# Mutating a minibinder against a phycobilisome protein

The target is a phycobilisome protein from an unclassified Arthrospira, possibly just one domain of it, and the binder is a 69-residue minibinder. Every structure and binding effect here, however plausible, is computed rather than measured.

Target sequence: MSSDINSLLTQAENRYLKPEELQEFQRHTSSLAQRLKIYGFLRDREAAIFEPIAEKLQTAFPEAQQPLVEKSLQHWILIMRHCAMAILLDNNDYLKNNVLDWFRGFVKTRQSQAIETKIHELLVAVLQEMLSPKAMIYLEKNLNLAKETLLNDSD

Starting design: MSKEGMTKAERAIEKLRELVDEGQEETAVDLLEAIVDSGEFTEKELVRIYKALKELLKENGERELRRRS

This is the structural model for those sequences.
């Protein structure tokens, strides 16, 4: 969770930050340009990311499952859009709080776990080809959270 | 509010708002970096400016999410 930046901003309203807190603040400000660049890439290149995935999914599952595959893919597009916001805001709770609980229910009801696993695999692979390893570090936590949440069968 | 009544931090925030509203988010972040590097702002001013930019970017990004949905 990115509670450290929110806590730092709140503390700075009431007192001067300690040297180590100021250093942490400066780390957040210096990373904003990179976070915005990644956000803009995901916002602007959505079709380039998901068209290859859609093509590979057509051959990965039987024709009878394709309506479910298409619906799950639509969910992952929304997940990616919220991942982009989570990165921009440096807020790891943004994704969990806005989309994942609803999609988890869908996955459990429709039993689409294999489809979600395949989409996550393809999405990571495409992004690794399009982004540097440094940029991928910003995405990995949110993408792993999405996979783990959607596949969590504990209820 | 007149320019004579605005602090330096308030003027910086207003410029950032203009840039984000015009779709120039990269320019706004470049301005923030220049503000931080200038040494002309106190710690409290820098925190205020950063909080304001984050909120502007959040509001702008959430509008984009709703438009695309």
């Amino acid at each position: 969770m990115s509670s450290d930046i929110n806590s730092l901003l709140t503390q700075a309203e009431n007192r001067y930050l300690k040297p180590e807190e100021l250093q942490e603040f400066q780390r957040h400000t210096s990373s904003l340009a990179q976070r915005l660049k990644i956000y803009g890439f995901l916002r602007d290149r959505e079709a380039a990311i998901f068209e290859p995935i859609a093509e590979k999914l057509q051959t990965a599952f039987p024709e009878a499952q394709q309506p479910l595959v298409e619906k799950s893919l639509q969910h992952w597009i929304l997940i990616m859009r919220h991942c982009a916001m989570a990165i921009l805001l440096d807020n790891n709770d943004y994704l969990k709080n806005n989309v994942l609980d609803w999609f988890r229910g869908f996955v459990k009801t429709r039993q689409s776990q294999a489809i979600e696993t395949k989409i996550h695999e393809l999405l990571v692979a495409v992004l690794q080809e399009m982004l540097s390893p440094k940029a991928m570090i910003y995405l990995e936590k949110n993408l792993n959270l999405a996979k783990e949440t959607l596949l969590n069968d504990s209820d | 509010m007149s320019k004579e009544g605005m602090t330096k931090a308030e003027r910086a925030i207003e410029k950032l708002r203009e840039l984000v509203d015009e779709g120039q988010e990269e320019t706004a972040v470049d301005l923030l970096e220049a503000i931080v590097d200038s040494g002309e702002f106190t710690e409290k001013e820098l925190v205020r400016i950063y909080k304001a930019l984050k909120e502007l970017l959040k509001e702008n990004g959430e509008r984009e999410l709703r438009r695309r949905s």

The starting binder meets the target mainly with its second and third helices. On helix 2, E25, E26 and V29 gather around target L36. Along helix 3, Y50 lies against target I5, L9, F25 and T29, L57 against target L32 and L88, and L65 against target R81 and M85.

Each step mutates the reference, meaning the best design so far, and is compared with it. Mutations always refer to the binder.

## Step 1: L53Y

Q: Is the L53Y variant predicted to bind more or less avidly than the reference?

A: Far less avidly. L53, on helix 3, only grazes target L32, yet with tyrosine there the binder finds no reliable placement. The larger ring may crowd the interface or the binder's own helices.

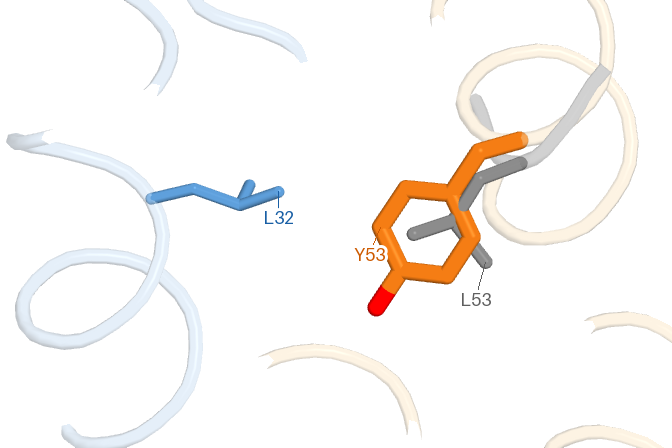
L53Y beside target L32, with the old side chain gray, the new one orange and the target's residues blue. Each close-up shows one of several predicted models, with close polar atoms joined by dashes; the text counts only contacts that most of the models share.

## Step 2: V29Y, L32V, E33Q

Q: Is predicted binding preserved with V29Y, L32V and E33Q?

A: No, it is greatly reduced. In the reference, V29 nestles among target L32, A33 and L36, while its helix 2 neighbours L32 and E33 make only glancing contact. The variant's position is uncertain. Tyrosine may be too bulky for valine's spot, but any of the three mutations could contribute.

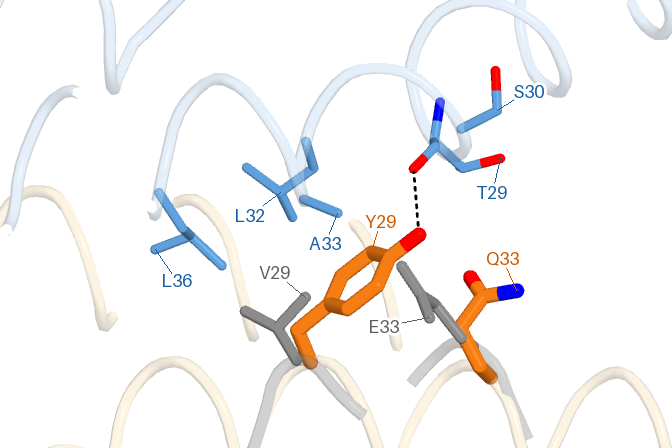
V29Y and E33Q near target T29, S30, L32, A33 and L36.

## Step 3: E62R

Q: Up, down or flat: where does E62R send predicted binding?

A: Sharply down. E62, on helix 3, hydrogen-bonds to target Y94, whereas arginine merely brushes Y94 and M85. Glutamate's ability to accept a bond from the tyrosine hydroxyl probably matters. New bonds from binder E64 to target Y39 and R43 do not compensate.

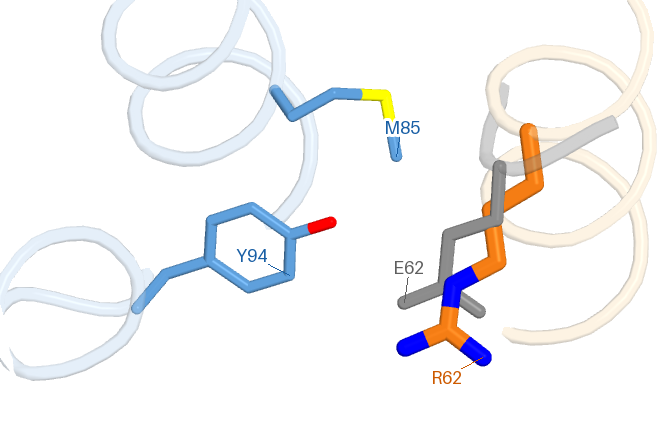
E62R with target M85 and Y94.

## Step 4: Y50S

Q: Is the Y50S variant expected to be a stronger binder?

A: No, a weaker one. The tyrosine spans target I5, L9, F25 and T29, but serine reaches only F25. Uncovering this largely nonpolar patch is the likely cost.

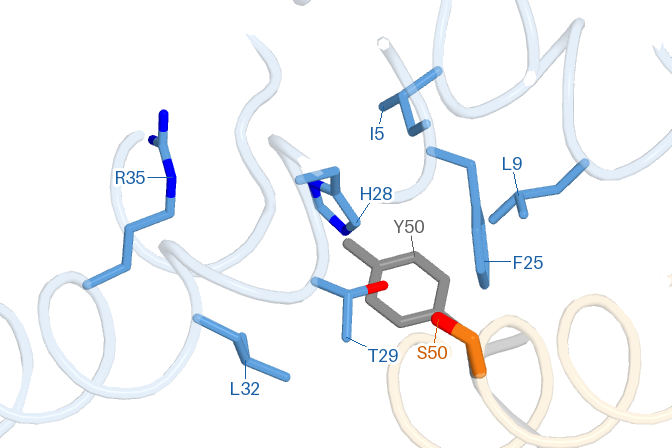
Y50S amid target I5, L9, F25 and T29.

## Step 5: L31R

Q: Is L31R tolerated without loss of predicted affinity?

A: Yes, and it even improves. Neither leucine nor arginine at this helix 2 position keeps in contact with the target, so the interface offers no explanation. L31R joins the reference.

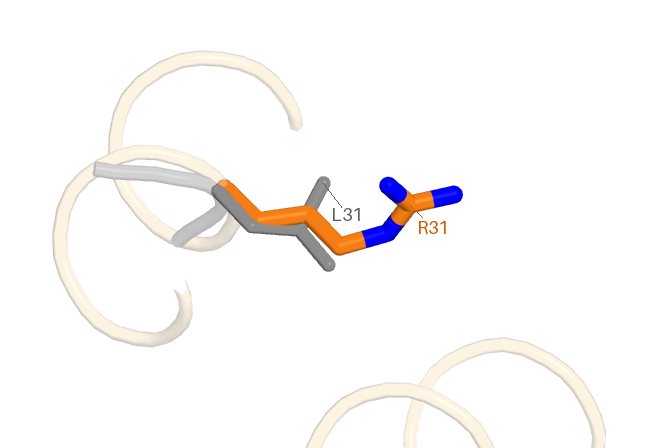
L31R, with no target residue close enough to be drawn.

## Step 6: L57K

Q: Does L57K make modelled binding more or less avid?

A: Much less avid. L57 sits against target L32 and L88, and the lysine variant cannot be placed with confidence. Burying a charge between leucines is probably too costly.

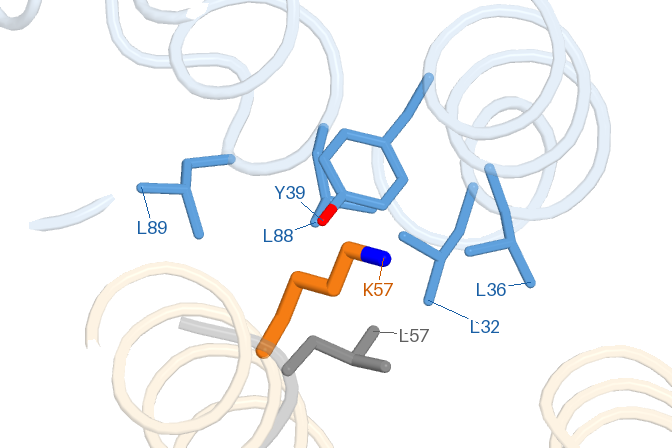
L57K, laid onto the earlier design's pose, near target L32, L36 and L88.

## Step 7: E25M, V29L, K44R

Q: Does predicted binding survive E25M, V29L and K44R intact?

A: No, it falls steeply. M25 still meets target L36, and L29 keeps valine's partners, target L32, A33 and L36. On helix 3, R44 turns a faint contact into a hydrogen bond with the target E13 backbone. These contacts do not explain the loss, although this is another setback involving a larger residue at binder position 29.

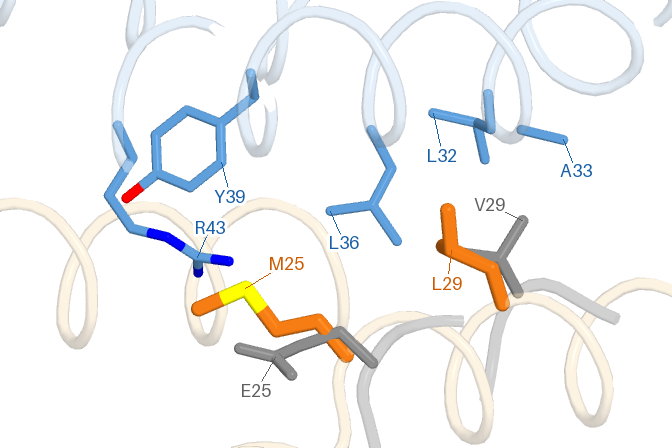
V29L and E25M near target L32, A33, L36 and R43.

## Step 8: L65K

Q: With L65K, is computed binding up, down or flat?

A: Far down. L65 rests on target R81, H82 and M85, while lysine only skims H82, M85 and Y94. Binder R68 also loses its packing against target R81, and binder V29 against target L36. A positive charge probably suits this spot poorly, with methionine and arginine as neighbours.

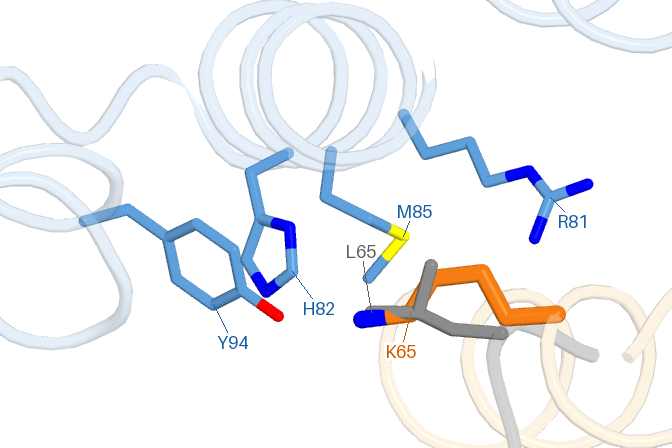
L65K with target R81, H82, M85 and Y94.

## Step 9: E62R

Q: Does E62R, now alongside L31R, give a stronger predicted binder?

A: No, a much weaker one. The hydrogen bond to target Y94 disappears again, and a new contact between binder K58 and target M85 does not make up for it. The repeat supports a need for an acceptor here.

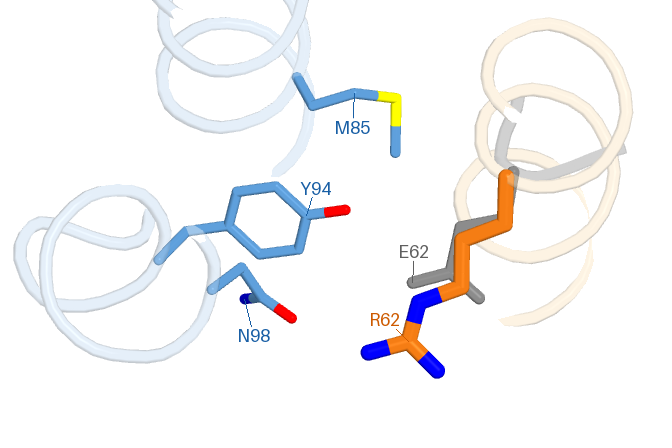
E62R near target M85, Y94 and N98.

## Step 10: D37N, E43K, E64Q

Q: Are D37N, E43K and E64Q tolerated without loss of expected affinity?

A: Yes, and it rises. On helix 2, N37 hydrogen-bonds to target Q26, where aspartate had no lasting contact. On helix 3, E43 lay against target Y16 and L22 and bonded to the L17 backbone. K43 instead lies along target L17, forms a salt bridge with E21 and pairs backbone to backbone with R15, despite that arginine's like charge. Q64 loosens the old contact with target R43.

The binder seems to settle differently: its L32, V36 and T42 gain contacts with target T29, F25 and R15 respectively, while its K51 loses a salt bridge to target E13. The new polar pairings plausibly help, but no mutation can be credited alone. All three enter the reference.

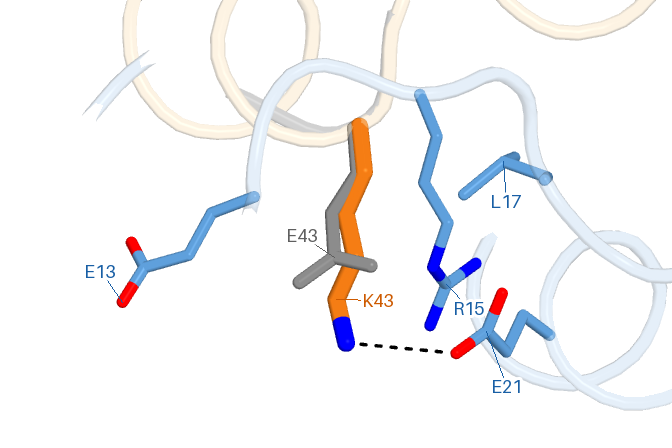
E43K, with the old binder laid onto the new pose, near target E13, R15, L17 and E21.

## Step 11: L32E, K44A, Y50K

Q: Do L32E, K44A and Y50K make for more or less avid binding in the prediction?

A: Far less avid. In the reference, binder L32 covers target T29, Y50 now leans on target F25 and H28, and K44 hardly reaches the target. No dependable complex emerges for the variant. Putting charges in place of nonpolar and aromatic contacts is a likely cause.

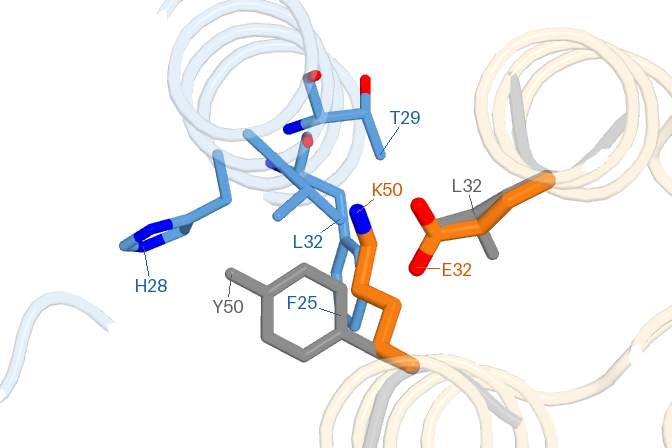
Y50K and L32E, laid onto the earlier design's pose, near target F25, H28, T29 and L32.

## Step 12: K44A

Q: Is modelled binding preserved with K44A alone?

A: Yes, essentially. Lysine and alanine both just graze target E13 and N14. This points to L32E, Y50K or both as the cause of the previous loss. With no gain, K44A is not kept.

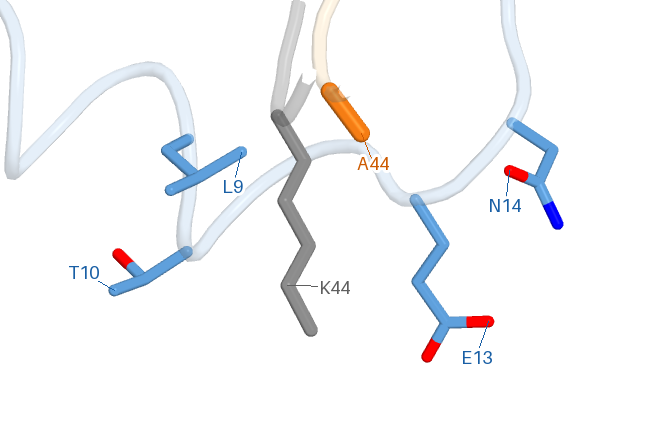
K44A near target E13 and N14.

## Step 13: K58V

Q: Does K58V move predicted binding up, down or not at all?

A: Down. Valine keeps lysine's contact with target L89, but binder L57 loses target L88, and binder E62 loses its bond to target Y94. A short, branched side chain, less suited to helices, may unsettle this stretch of helix 3.

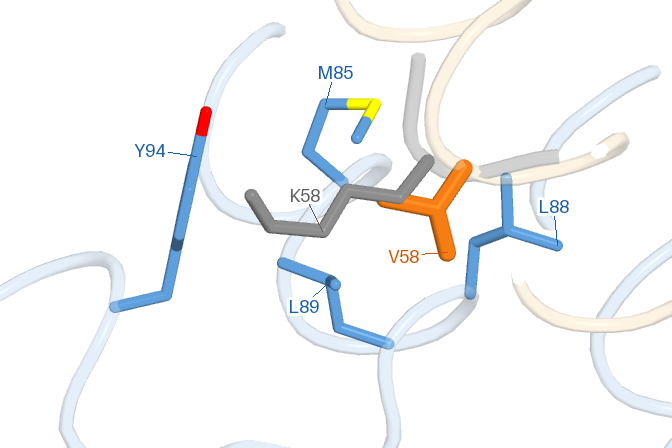
K58V with target M85, L88, L89 and Y94.

## Step 14: L46P

Q: Is the L46P variant predicted to bind more strongly?

A: No, more weakly. L46 bridges target L17 and F25, while proline retains only F25. Binder T42 and K43 also lose contacts with the target loop around R15. Proline is shorter and lacks a backbone NH, so it may distort the start of helix 3.

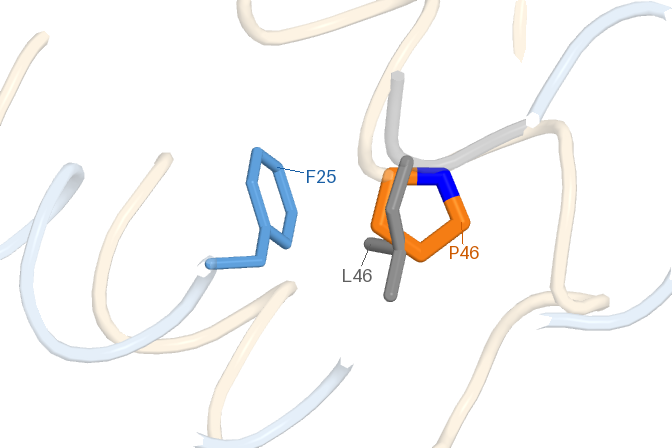
L46P, with the old binder laid onto the new pose, beside target F25.

## Step 15: F41Y

Q: Is F41Y tolerated without loss of computed affinity?

A: Yes, with affinity about unchanged. Either ring, in the loop before helix 3, makes only slight contact with target Y16, so the added hydroxyl seems to have little to do. The reference stays.

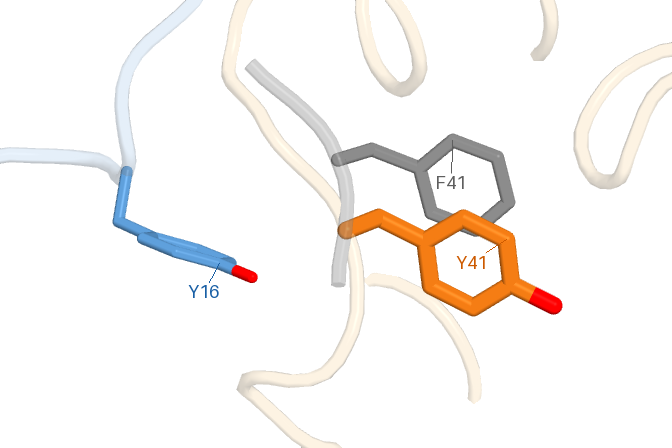
F41Y beside target Y16.

## Step 16: E25K, E26N, E45S

Q: Is binding expected to be more or less avid with E25K, E26N and E45S?

A: About equally avid. K25 and N26 still lie against target L36, and position 45 on helix 3 stays clear of the target. E25's salt bridge with target R43 gives way to a like-charge encounter, suggesting that the bridge is dispensable, unless the other mutations offset its loss. None is kept.

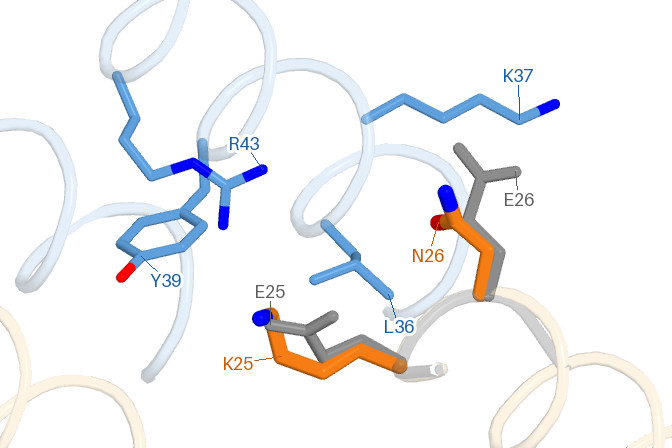
E25K and E26N near target L36, K37, Y39 and R43.

## Step 17: E40R, V47A, L65Y

Q: Is predicted binding preserved with E40R, V47A and L65Y?

A: Yes, essentially. Loop position 40 still only brushes target Y16, and shortening V47 on helix 3 trades target F25 for L9. Y65 keeps target R81 and M85, leaves H82, and adds Y39, R43 and A84. Unlike lysine, an uncharged ring appears to fit here, though the companion mutations may mask its effect. The reference is unchanged.

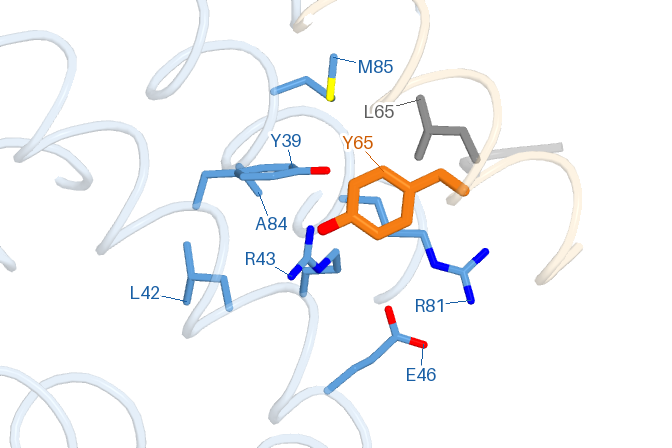
L65Y among target Y39, R43, R81, A84 and M85.

## Step 18: K54F

Q: Up, down or flat: what does K54F do to modelled binding?

A: Flat. K54, on helix 3, hydrogen-bonds to the target L89 backbone. Phenylalanine instead rests against target M1 and L89, while binder L57 loses target L88. The new nonpolar contact may roughly balance these losses, and K54F is not kept.

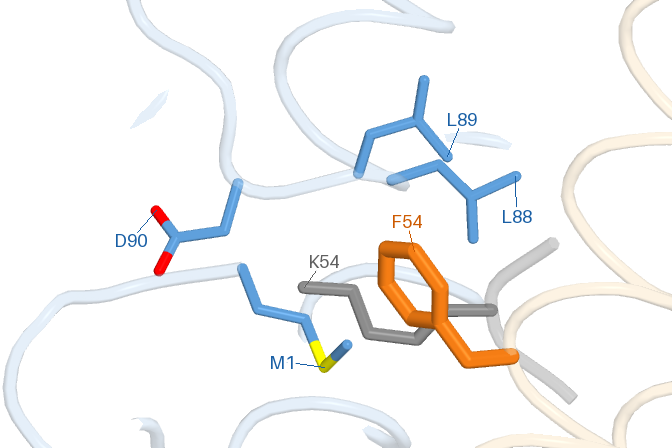
K54F with target M1, L88, L89 and D90.

## What this target wants from a binder

The best design is the reference from step 10, carrying L31R, D37N, E43K and E64Q. It is predicted to bind far better than the start, with a confidently modelled interface.

Final design: MSKEGMTKAERAIEKLRELVDEGQEETAVDRLEAIVNSGEFTKKELVRIYKALKELLKENGERQLRRRS

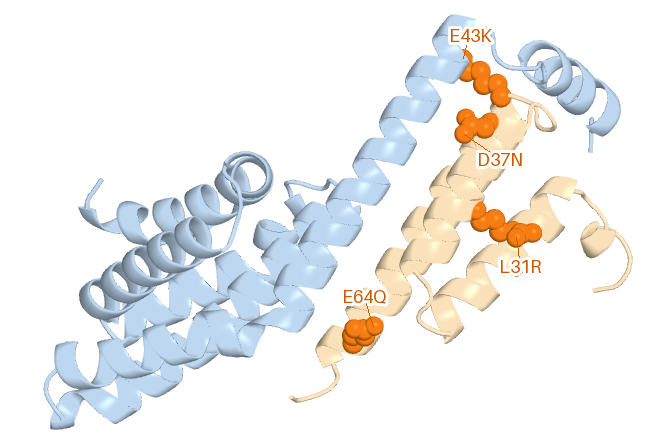
The final complex, target pale blue and binder pale orange, with side chains that differ from the start as orange spheres.

The predictions favor a nonpolar strip along binder helix 3: leucine at 46 against target L17 and F25, a large aromatic at 50 over target F25, leucine at 57 against target L32 and L88, and leucine or perhaps tyrosine at 65 against target M85. On helix 2, a compact valine at 29 appears to suit the patch around target A33, though it is never mutated alone.

Around that strip, they favor binder E62 bonding to target Y94, lysine over valine at 58, and arginine at 31 for reasons the contacts do not reveal. Binder N37 facing target Q26 and K43 facing target E21 are favored as a set with Q64. Binder positions 41, 44 and 54 look more forgiving.

The changes to avoid, by these predictions, are lysine at binder positions 57 or 65, arginine at 62, tyrosine at 53, serine at 50 and proline at 46.